# Editing a minibinder against TsaE

The target is the tRNA threonylcarbamoyladenosine biosynthesis protein TsaE from a Marinimicrobia bacterium.

Target sequence: MSQVSRIAGQQLPARRNLNGRDAGPGAYINPLSLSKVEQITTSPEETRNLARDFASDLNSGDVLALSGDLGSGKTTFVQGLAVGLDITVNVVSPTFKLVNEFDGRLPLYHLDFYRIESASEVVALGIEHYLFGDGVTVIEWADRYPEVIPDDAIQIHFDVVSETERQITVEKPDLK

Starting binder sequence: MKELILRIIRFLIALVDEATEEFEYEMDRRFGPRAPRLRKEGRRMLRLAHWRLRTAERFVEAA

Modelled complex:
């Protein structure tokens, strides 16, 4: 894990908490805006294209924690990730099955916490196998059980701006 | 009891954090950009240890 600066303040890994100051471990002052990228898309196709391009930055072991309301573009984003990973099968949310696995340039583990009833249930399903495996883990409704999300997960939040517009916010814990 | 358990877990988390820092320092010092597989496997092991301890901490805090 990357090291953080302690020159001006103490390390606080809660980079998504905007009510006060960012605080995280490392060698730098952690204002939220430095680790946060926002984009607006105007169609599902734009959302898929954004995700496809984002997939080129992904490495084995990366975890993507998706949050946002129903219909905000989470599954559409995962479809784009799959295209960017050269996955040729159709991607649908695994809501009832909890996990879908796909083979591509990197394995993709697609999880959905929507129907999970407790954080203990997530652990009992063996999530660490995916989180620390050889692929990319993408979790819809990850904010339902933040207890089990690794501190170094990439946070992606989806906001509905209008009928056709979505705001997609990507927050990375540390730069590599 | 709960407080003692949390103290132990937090101490172990601190030990893993120190081990992670030392691992990164030694890998950089000894190999620079070389040995990417060894670096990847070590990071994975340390991430898993850290995740297990943080998850346990959060469960104890909620109990």
């Amino acid at each position: 894990m990357s090291q953080v600066s302690r020159i001006a303040g103490q390390q606080l890994p809660a980079r998504r908490n905007l009510n006060g100051r960012d605080a995280g471990p490392g060698a730098y002052i952690n204002p939220l805006s430095l680790s946060k990228v926002e984009q607006i898309t105007t169609s599902p196709e734009e959302t898929r294209n954004l995700a496809r391009d984002f997939a080129s930055d992904l490495n084995s072991g990366d975890v993507l924690a998706l949050s946002g309301d129903l219909g905000s573009g989470k599954t559409t984003f995962v479809q784009g990730l799959a295209v960017g990973l050269d996955i040729t099968v159709n991607v649908v949310s695994p809501t009832f099955k909890l996990v879908n696995e796909f083979d591509g340039r990197l394995p993709l583990y697609h999880l959905d916490f929507y129907r999970i009833e407790s954080a203990s249930e997530v652990v009992a399903l063996g999530i660490e196998h995916y989180l620390f495996g050889d692929g990319v883990t993408v979790i819809e409704w990850a904010d339902r059980y933040p207890e089990v999300i690794p501190d170094d997960a990439i946070q992606i939040h989806f906001d509905v701006v209008s009928e056709t517009e979505r705001q997609i916010t990507v927050e990375k814990p540390d730069l590599k | 009891m709960k407080e003692l358990i949390l103290r132990i877990i937090r101490f172990l988390i601190a030990l893993v954090d120190e081990a992670t820092e030392e691992f990164e320092y030694e890998m950089d010092r000894r190999f620079g950009p070389r040995a990417p597989r060894l670096r990847k496997e070590g990071r994975r092991m340390l991430r898993l240890a850290h995740w297990r301890l943080r998850t346990a901490e959060r469960f104890v805090e909620a109990a």

All structures and binding effects described here are computed, not measured.

## Design 1: R7->A/T55->V

The binder's R7, in helix 1, makes no lasting contact with the target, while T55, in helix 2, grazes the target's V123, E147 and V148. Predicted affinity improves over the starting design, and both edits are carried forward.

A7 remains off the interface, and V55 grazes the same residues. Valine may suit this partly nonpolar patch, but the contacts do not explain the gain or show which edit causes it.

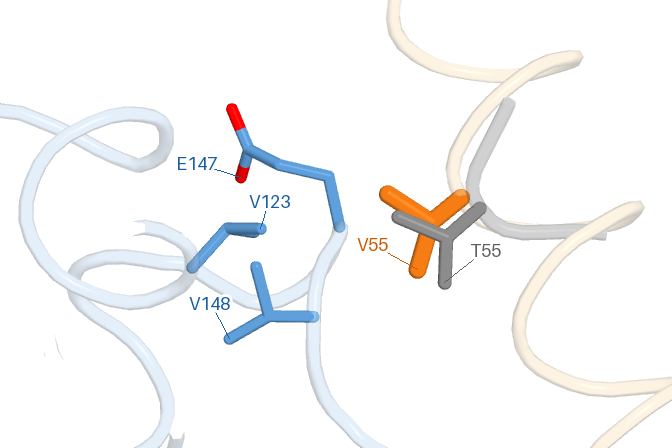
T55->V near the target's V123, E147 and V148, with the old side chain gray, the new one orange and target residues blue. Dashes in these pictures mark polar contacts in a single prediction; the text goes by what most predictions agree on, which may be fewer bonds.

## Design 2: L48->A

L48, in helix 2, rests against the target's E128 and F132. Shortening it leaves predicted affinity about as it is, and the edit is not kept.

A48 reaches F132 but not E128. The binder's R47 gains hydrogen bonds to the target backbone at G61 and L131, which may offset the lost packing.

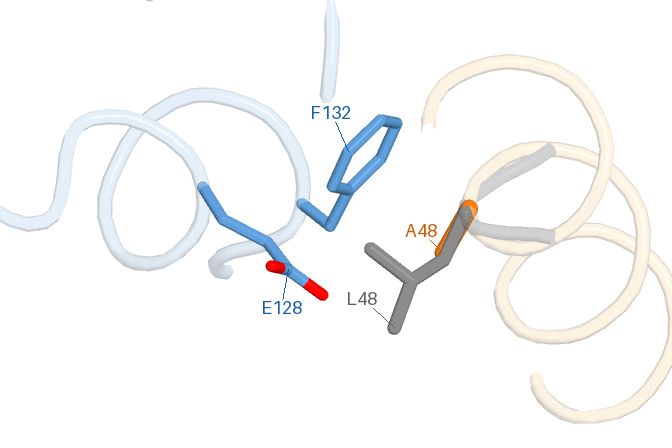
L48->A beside the target's E128 and F132.

## Design 3: F59->E

F59, late in helix 2, lies against the target's A119, S120, V123 and E147. When glutamate is introduced, the modelled complex is weaker, so F59 stays.

E59 finds no lasting partner, the binder shifts, and its R58 loses a hydrogen bond to the target's I149. A carboxylate is probably a poor match for nonpolar side chains next to the acidic E147.

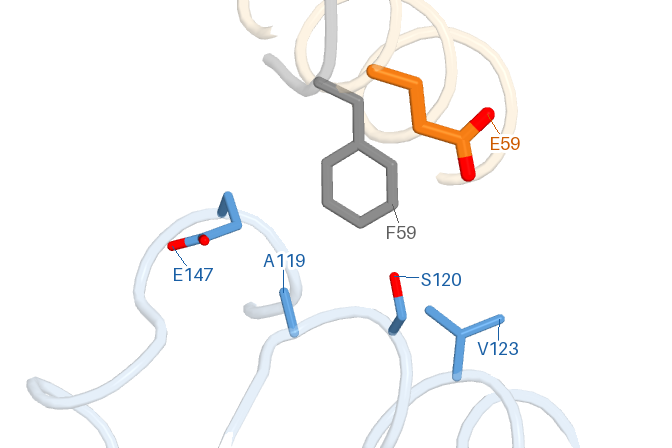
F59->E with the target's A119, S120, V123 and E147.

## Design 4: R58->Y/F59->W

The binder's R58 forms a salt bridge with the target's D151, lies along E147, and hydrogen-bonds to the backbone of P146, E147 and I149. F59 covers the neighboring patch around V123. Predicted binding strength seems lower than for the best design so far, and the pair is dropped.

The binder repositions. Y58 touches and hydrogen-bonds to E147 but cannot form the salt bridge, while W59 reaches only V123. Either loss could be responsible.

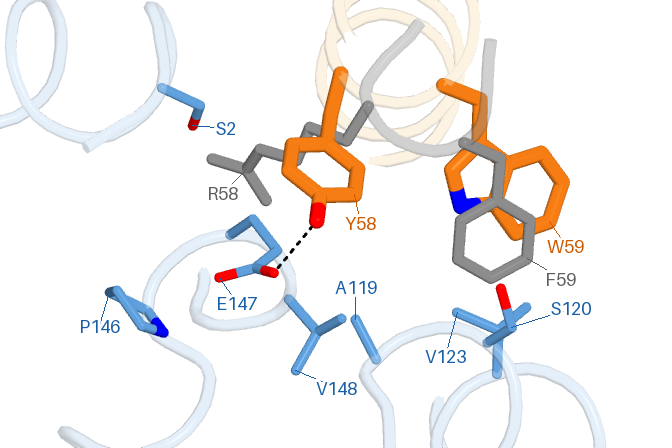
R58->Y/F59->W near the target's A119, V123, P146 and E147.

## Design 5: W51->F

W51, midway along helix 2, nestles among the target's I127, E128, L131, F132 and P150 and hydrogen-bonds to the backbone of V148. Phenylalanine is predicted to impair binding and is not adopted.

F51 keeps most of the packing and adds V148 and I149, but loses I127 and the hydrogen bond. Tryptophan probably fits better because it combines a larger ring with an NH donor.

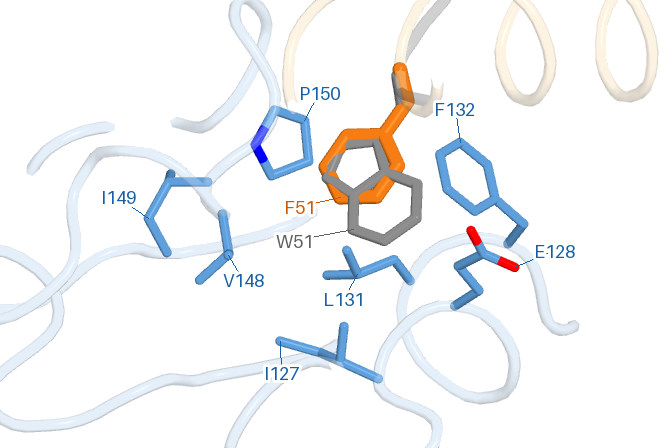
W51->F among the target's I127, L131, F132, V148 and P150.

## Design 6: E21->Q

E21, in helix 1, has no persistent partner on the target. With glutamine, predicted affinity holds at that of the best design so far, which stays unchanged.

Q21 is equally uninvolved, so the charge here appears to matter little.

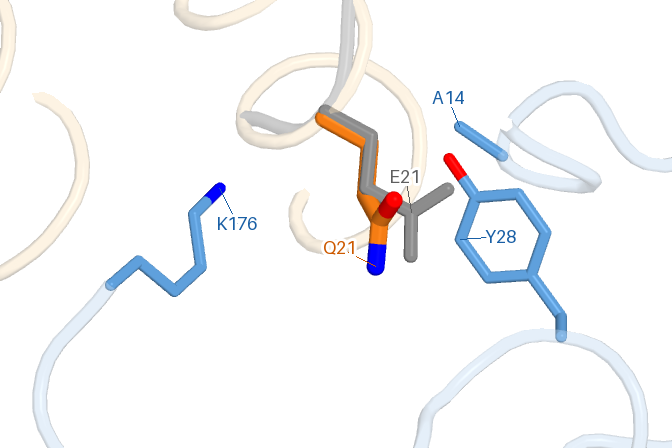
E21->Q, with the old binder overlaid on the new pose and the target's A14, Y28 and K176 drawn.

## Design 7: W51->N/R58->V

The binder's W51 fills the nonpolar site around the target's L131 and F132, while R58 engages D151 and the nearby backbone. Replacing both greatly weakens predicted affinity, and the pair is rejected.

The binder cannot be placed reliably, so its new contacts are unknown. Losing a large ring and a charged hydrogen-bond donor together plausibly removes much of its grip.

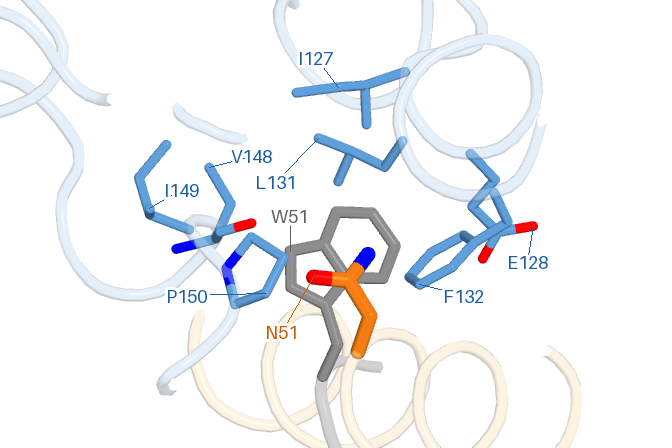
W51->N with the target's I127, L131, F132, V148 and P150.

## Design 8: R47->Y

R47, in helix 2, leans on the target's F132 and forms a salt bridge with D152. With tyrosine in its place, the computed complex is weaker, so arginine stays.

Y47 still meets F132, but the salt bridge disappears, the binder moves, and its K40 loses a hydrogen bond to the target's S60. Packing alone seems insufficient here.

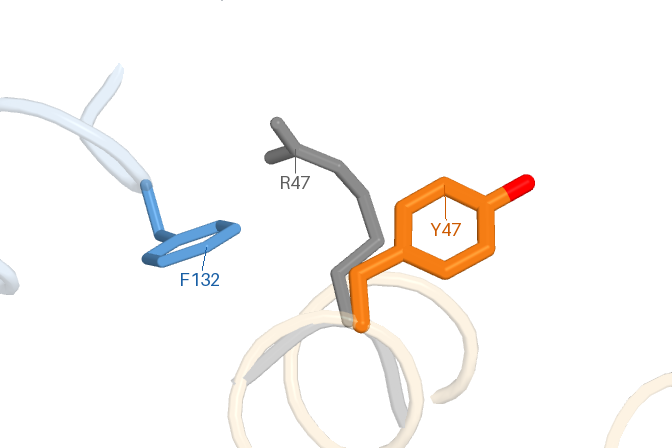
R47->Y beside the target's F132, with the old binder overlaid on the new pose.

## Design 9: R54->K

R54, also in helix 2, forms a salt bridge with the target's D151. Predicted binding strength for the lysine variant seems level with the best design so far, and the edit is set aside.

K54 only brushes D151. Retaining the positive charge may be enough, particularly as the binder's R58 also pairs with that aspartate.

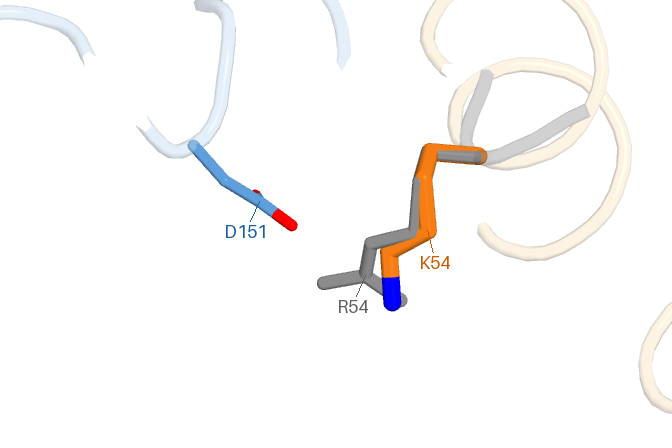
R54->K near the target's D151.

## Design 10: W51->F/R58->H

The binder's W51 and R58 both hydrogen-bond to the target backbone, W51 from its nonpolar site and R58 from beside D151. The combined edits are expected to impair binding and are discarded.

The binder shifts. F51 again lacks the hydrogen bond to V148, and H58 keeps only packing against E147. W51->F is unfavorable by itself, so the effect of histidine remains uncertain.

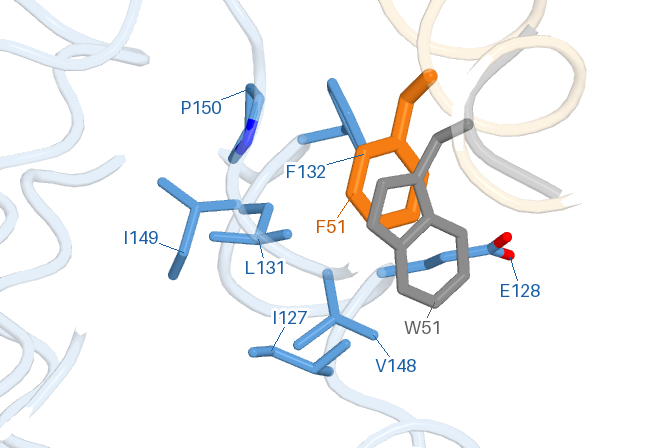
W51->F among the target's L131, F132, V148 and P150.

## Design 11: K40->F/H50->R

In helix 2, K40 hydrogen-bonds to the target's S60 and forms a salt bridge with D134, while H50 just reaches D151. Predicted affinity rises above that of the best design so far, and both edits are carried forward.

F40 trades those polar interactions for packing against S60, and R50 forms a salt bridge with D151. A ring covering the loop and a firmer charge pair could each help, but this comparison cannot separate them.

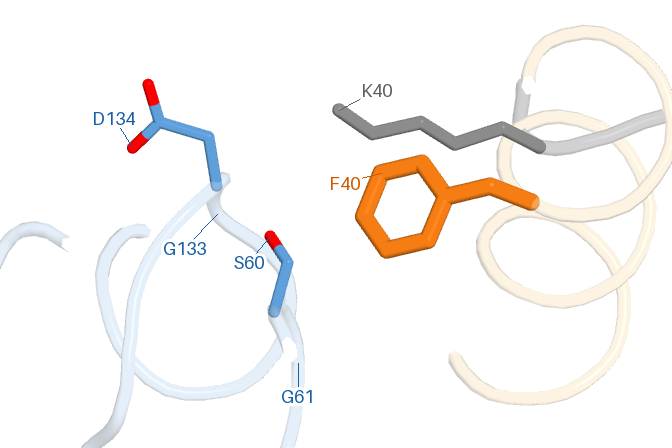
K40->F beside the target's S60, G61, G133 and D134.

## Design 12: Y25->K/E26->A

Y25 and E26 lie in helix 1 without any sustained target contact. Replacing them leaves predicted affinity essentially unchanged, and neither edit is kept.

K25 and A26 also stay out of the interface, which probably explains the tolerance.

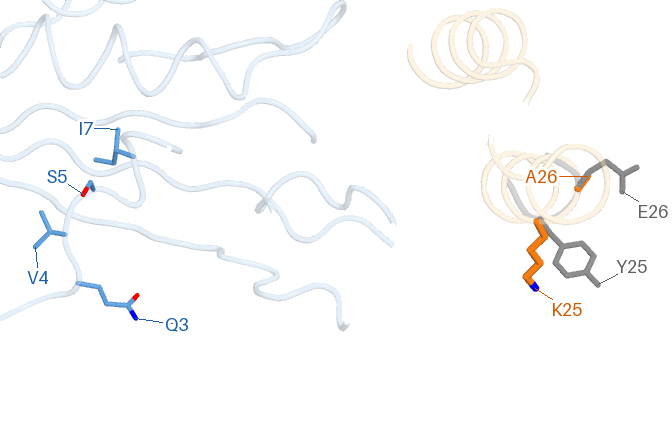
Y25->K/E26->A with the target's Q3, V4, S5 and I7.

## Design 13: R44->Q

R44, in helix 2, lies against the target's F132 and hydrogen-bonds to its backbone. When glutamine is introduced, the modelled complex is tighter, and this becomes the best design so far.

Q44 preserves those interactions and adds a backbone hydrogen bond at G133. The binder's F40 now also touches the target's D134, and R47 hydrogen-bonds to the backbone of G61. The shorter amide may fit these loops better and let its neighbors settle.

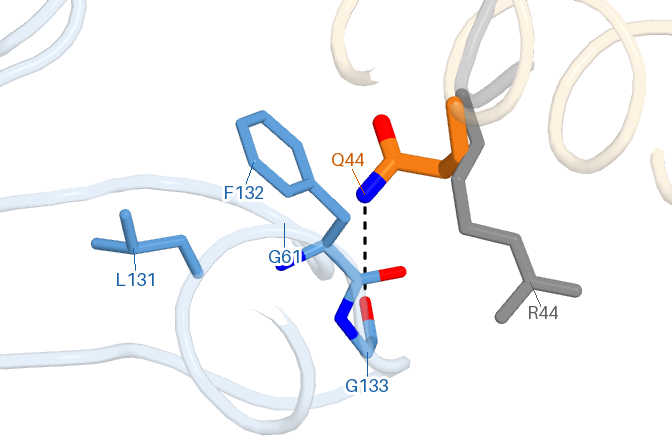
R44->Q with the target's G61, L131, F132 and G133.

## Design 14: F40->I/F59->M

Toward opposite ends of helix 2, F40 covers the target's S60 and D134, and F59 now touches A119. Predicted binding strength for this variant seems far lower than for the best design so far, so both phenylalanines stay.

I40 scarcely reaches S60, M59 has no stable contact, and the binder's R52 loses its salt bridge with the target's E128. Nonpolar character alone appears insufficient, though each edit's share is unknown.

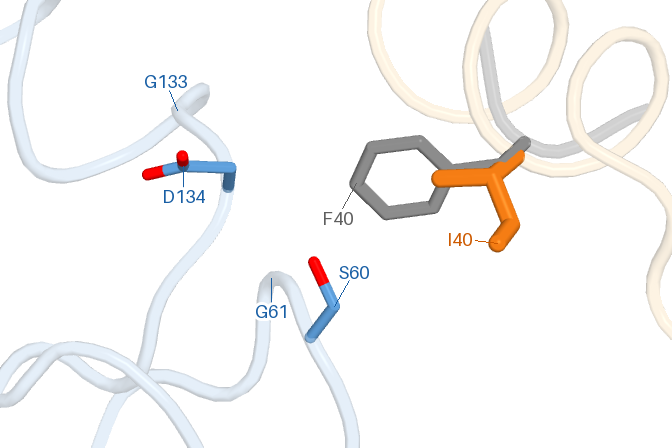
F40->I near the target's S60, G61, G133 and D134.

## Design 15: L48->A

The binder's L48 still touches the target's E128 and F132, now with F40, Q44 and R50 in place. Alanine is predicted to make little difference to binding, and leucine is retained.

A48 again keeps only F132, this time with no gains elsewhere. The packing against E128 therefore seems dispensable.

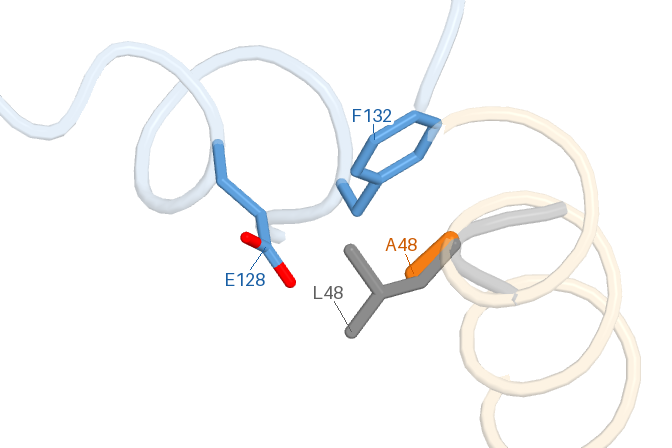
L48->A next to the target's E128 and F132.

## Design 16: F11->Y/L48->A

F11, in helix 1, does not engage the target, whereas L48 meets the target's E128 and F132. Predicted affinity stays near that of the best design so far, and the pair is not taken up.

Y11 makes no lasting contact and A48 keeps F132, consistent with the tolerance for L48->A alone.

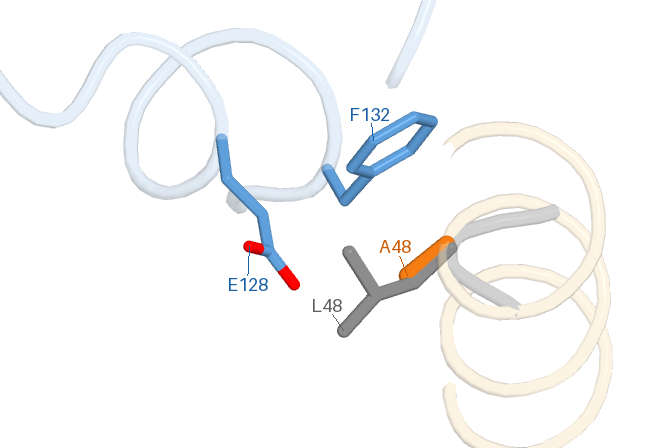
L48->A with the target's E128 and F132.

## Design 17: F40->R

The binder's F40 sits against the target's loop residues S60 and D134. Arginine weakens predicted affinity, so phenylalanine stays.

R40 only skims S60 and forms no salt bridge with D134. A flat ring seems to suit this surface better than a flexible, charged chain.

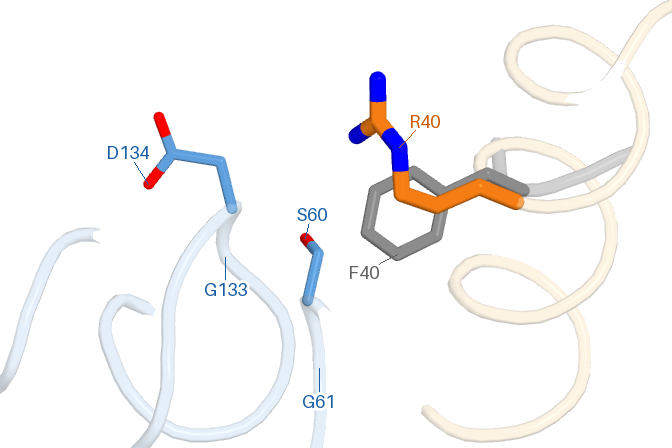
F40->R near the target's S60, G61, G133 and D134.

## What the predictions favor

Design 13 is the best overall, carrying R7->A/K40->F/R44->Q/H50->R/T55->V. It is predicted to bind far better than the starting design, and its interface is modelled with confidence.

Final binder sequence: MKELILAIIRFLIALVDEATEEFEYEMDRRFGPRAPRLRFEGRQMLRLARWRLRVAERFVEAA

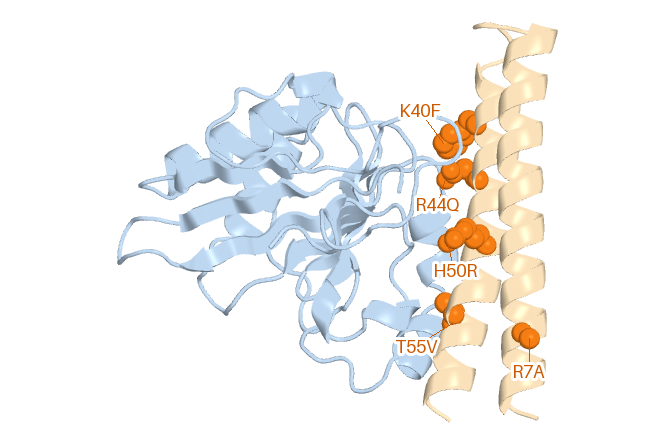
The final complex, with the target pale blue, the binder pale orange and side chains that differ from the start as orange spheres.

Helix 2 carries the interface. At its center, the predictions favor tryptophan at binder position 51, filling the target's site around I127, L131, F132 and P150 while hydrogen-bonding to V148. They favor phenylalanine at 40, over the target's S60 and D134, and at 59, by A119. At 44 they prefer glutamine, which hydrogen-bonds to the backbone of F132 and G133.

The target's acidic residues are met by binder arginines: R47 pairs with D152, R52 with E128, and R50, R54 and R58 with D151. Lysine is tolerated at 54, as is alanine at 48, and the helix 1 positions tried appear permissive.

The predictions argue against shrinking W51, putting arginine at 40 or glutamate at 59, and exchanging R47 for tyrosine. Replacing R58 also looks risky, although it is only tested alongside other edits.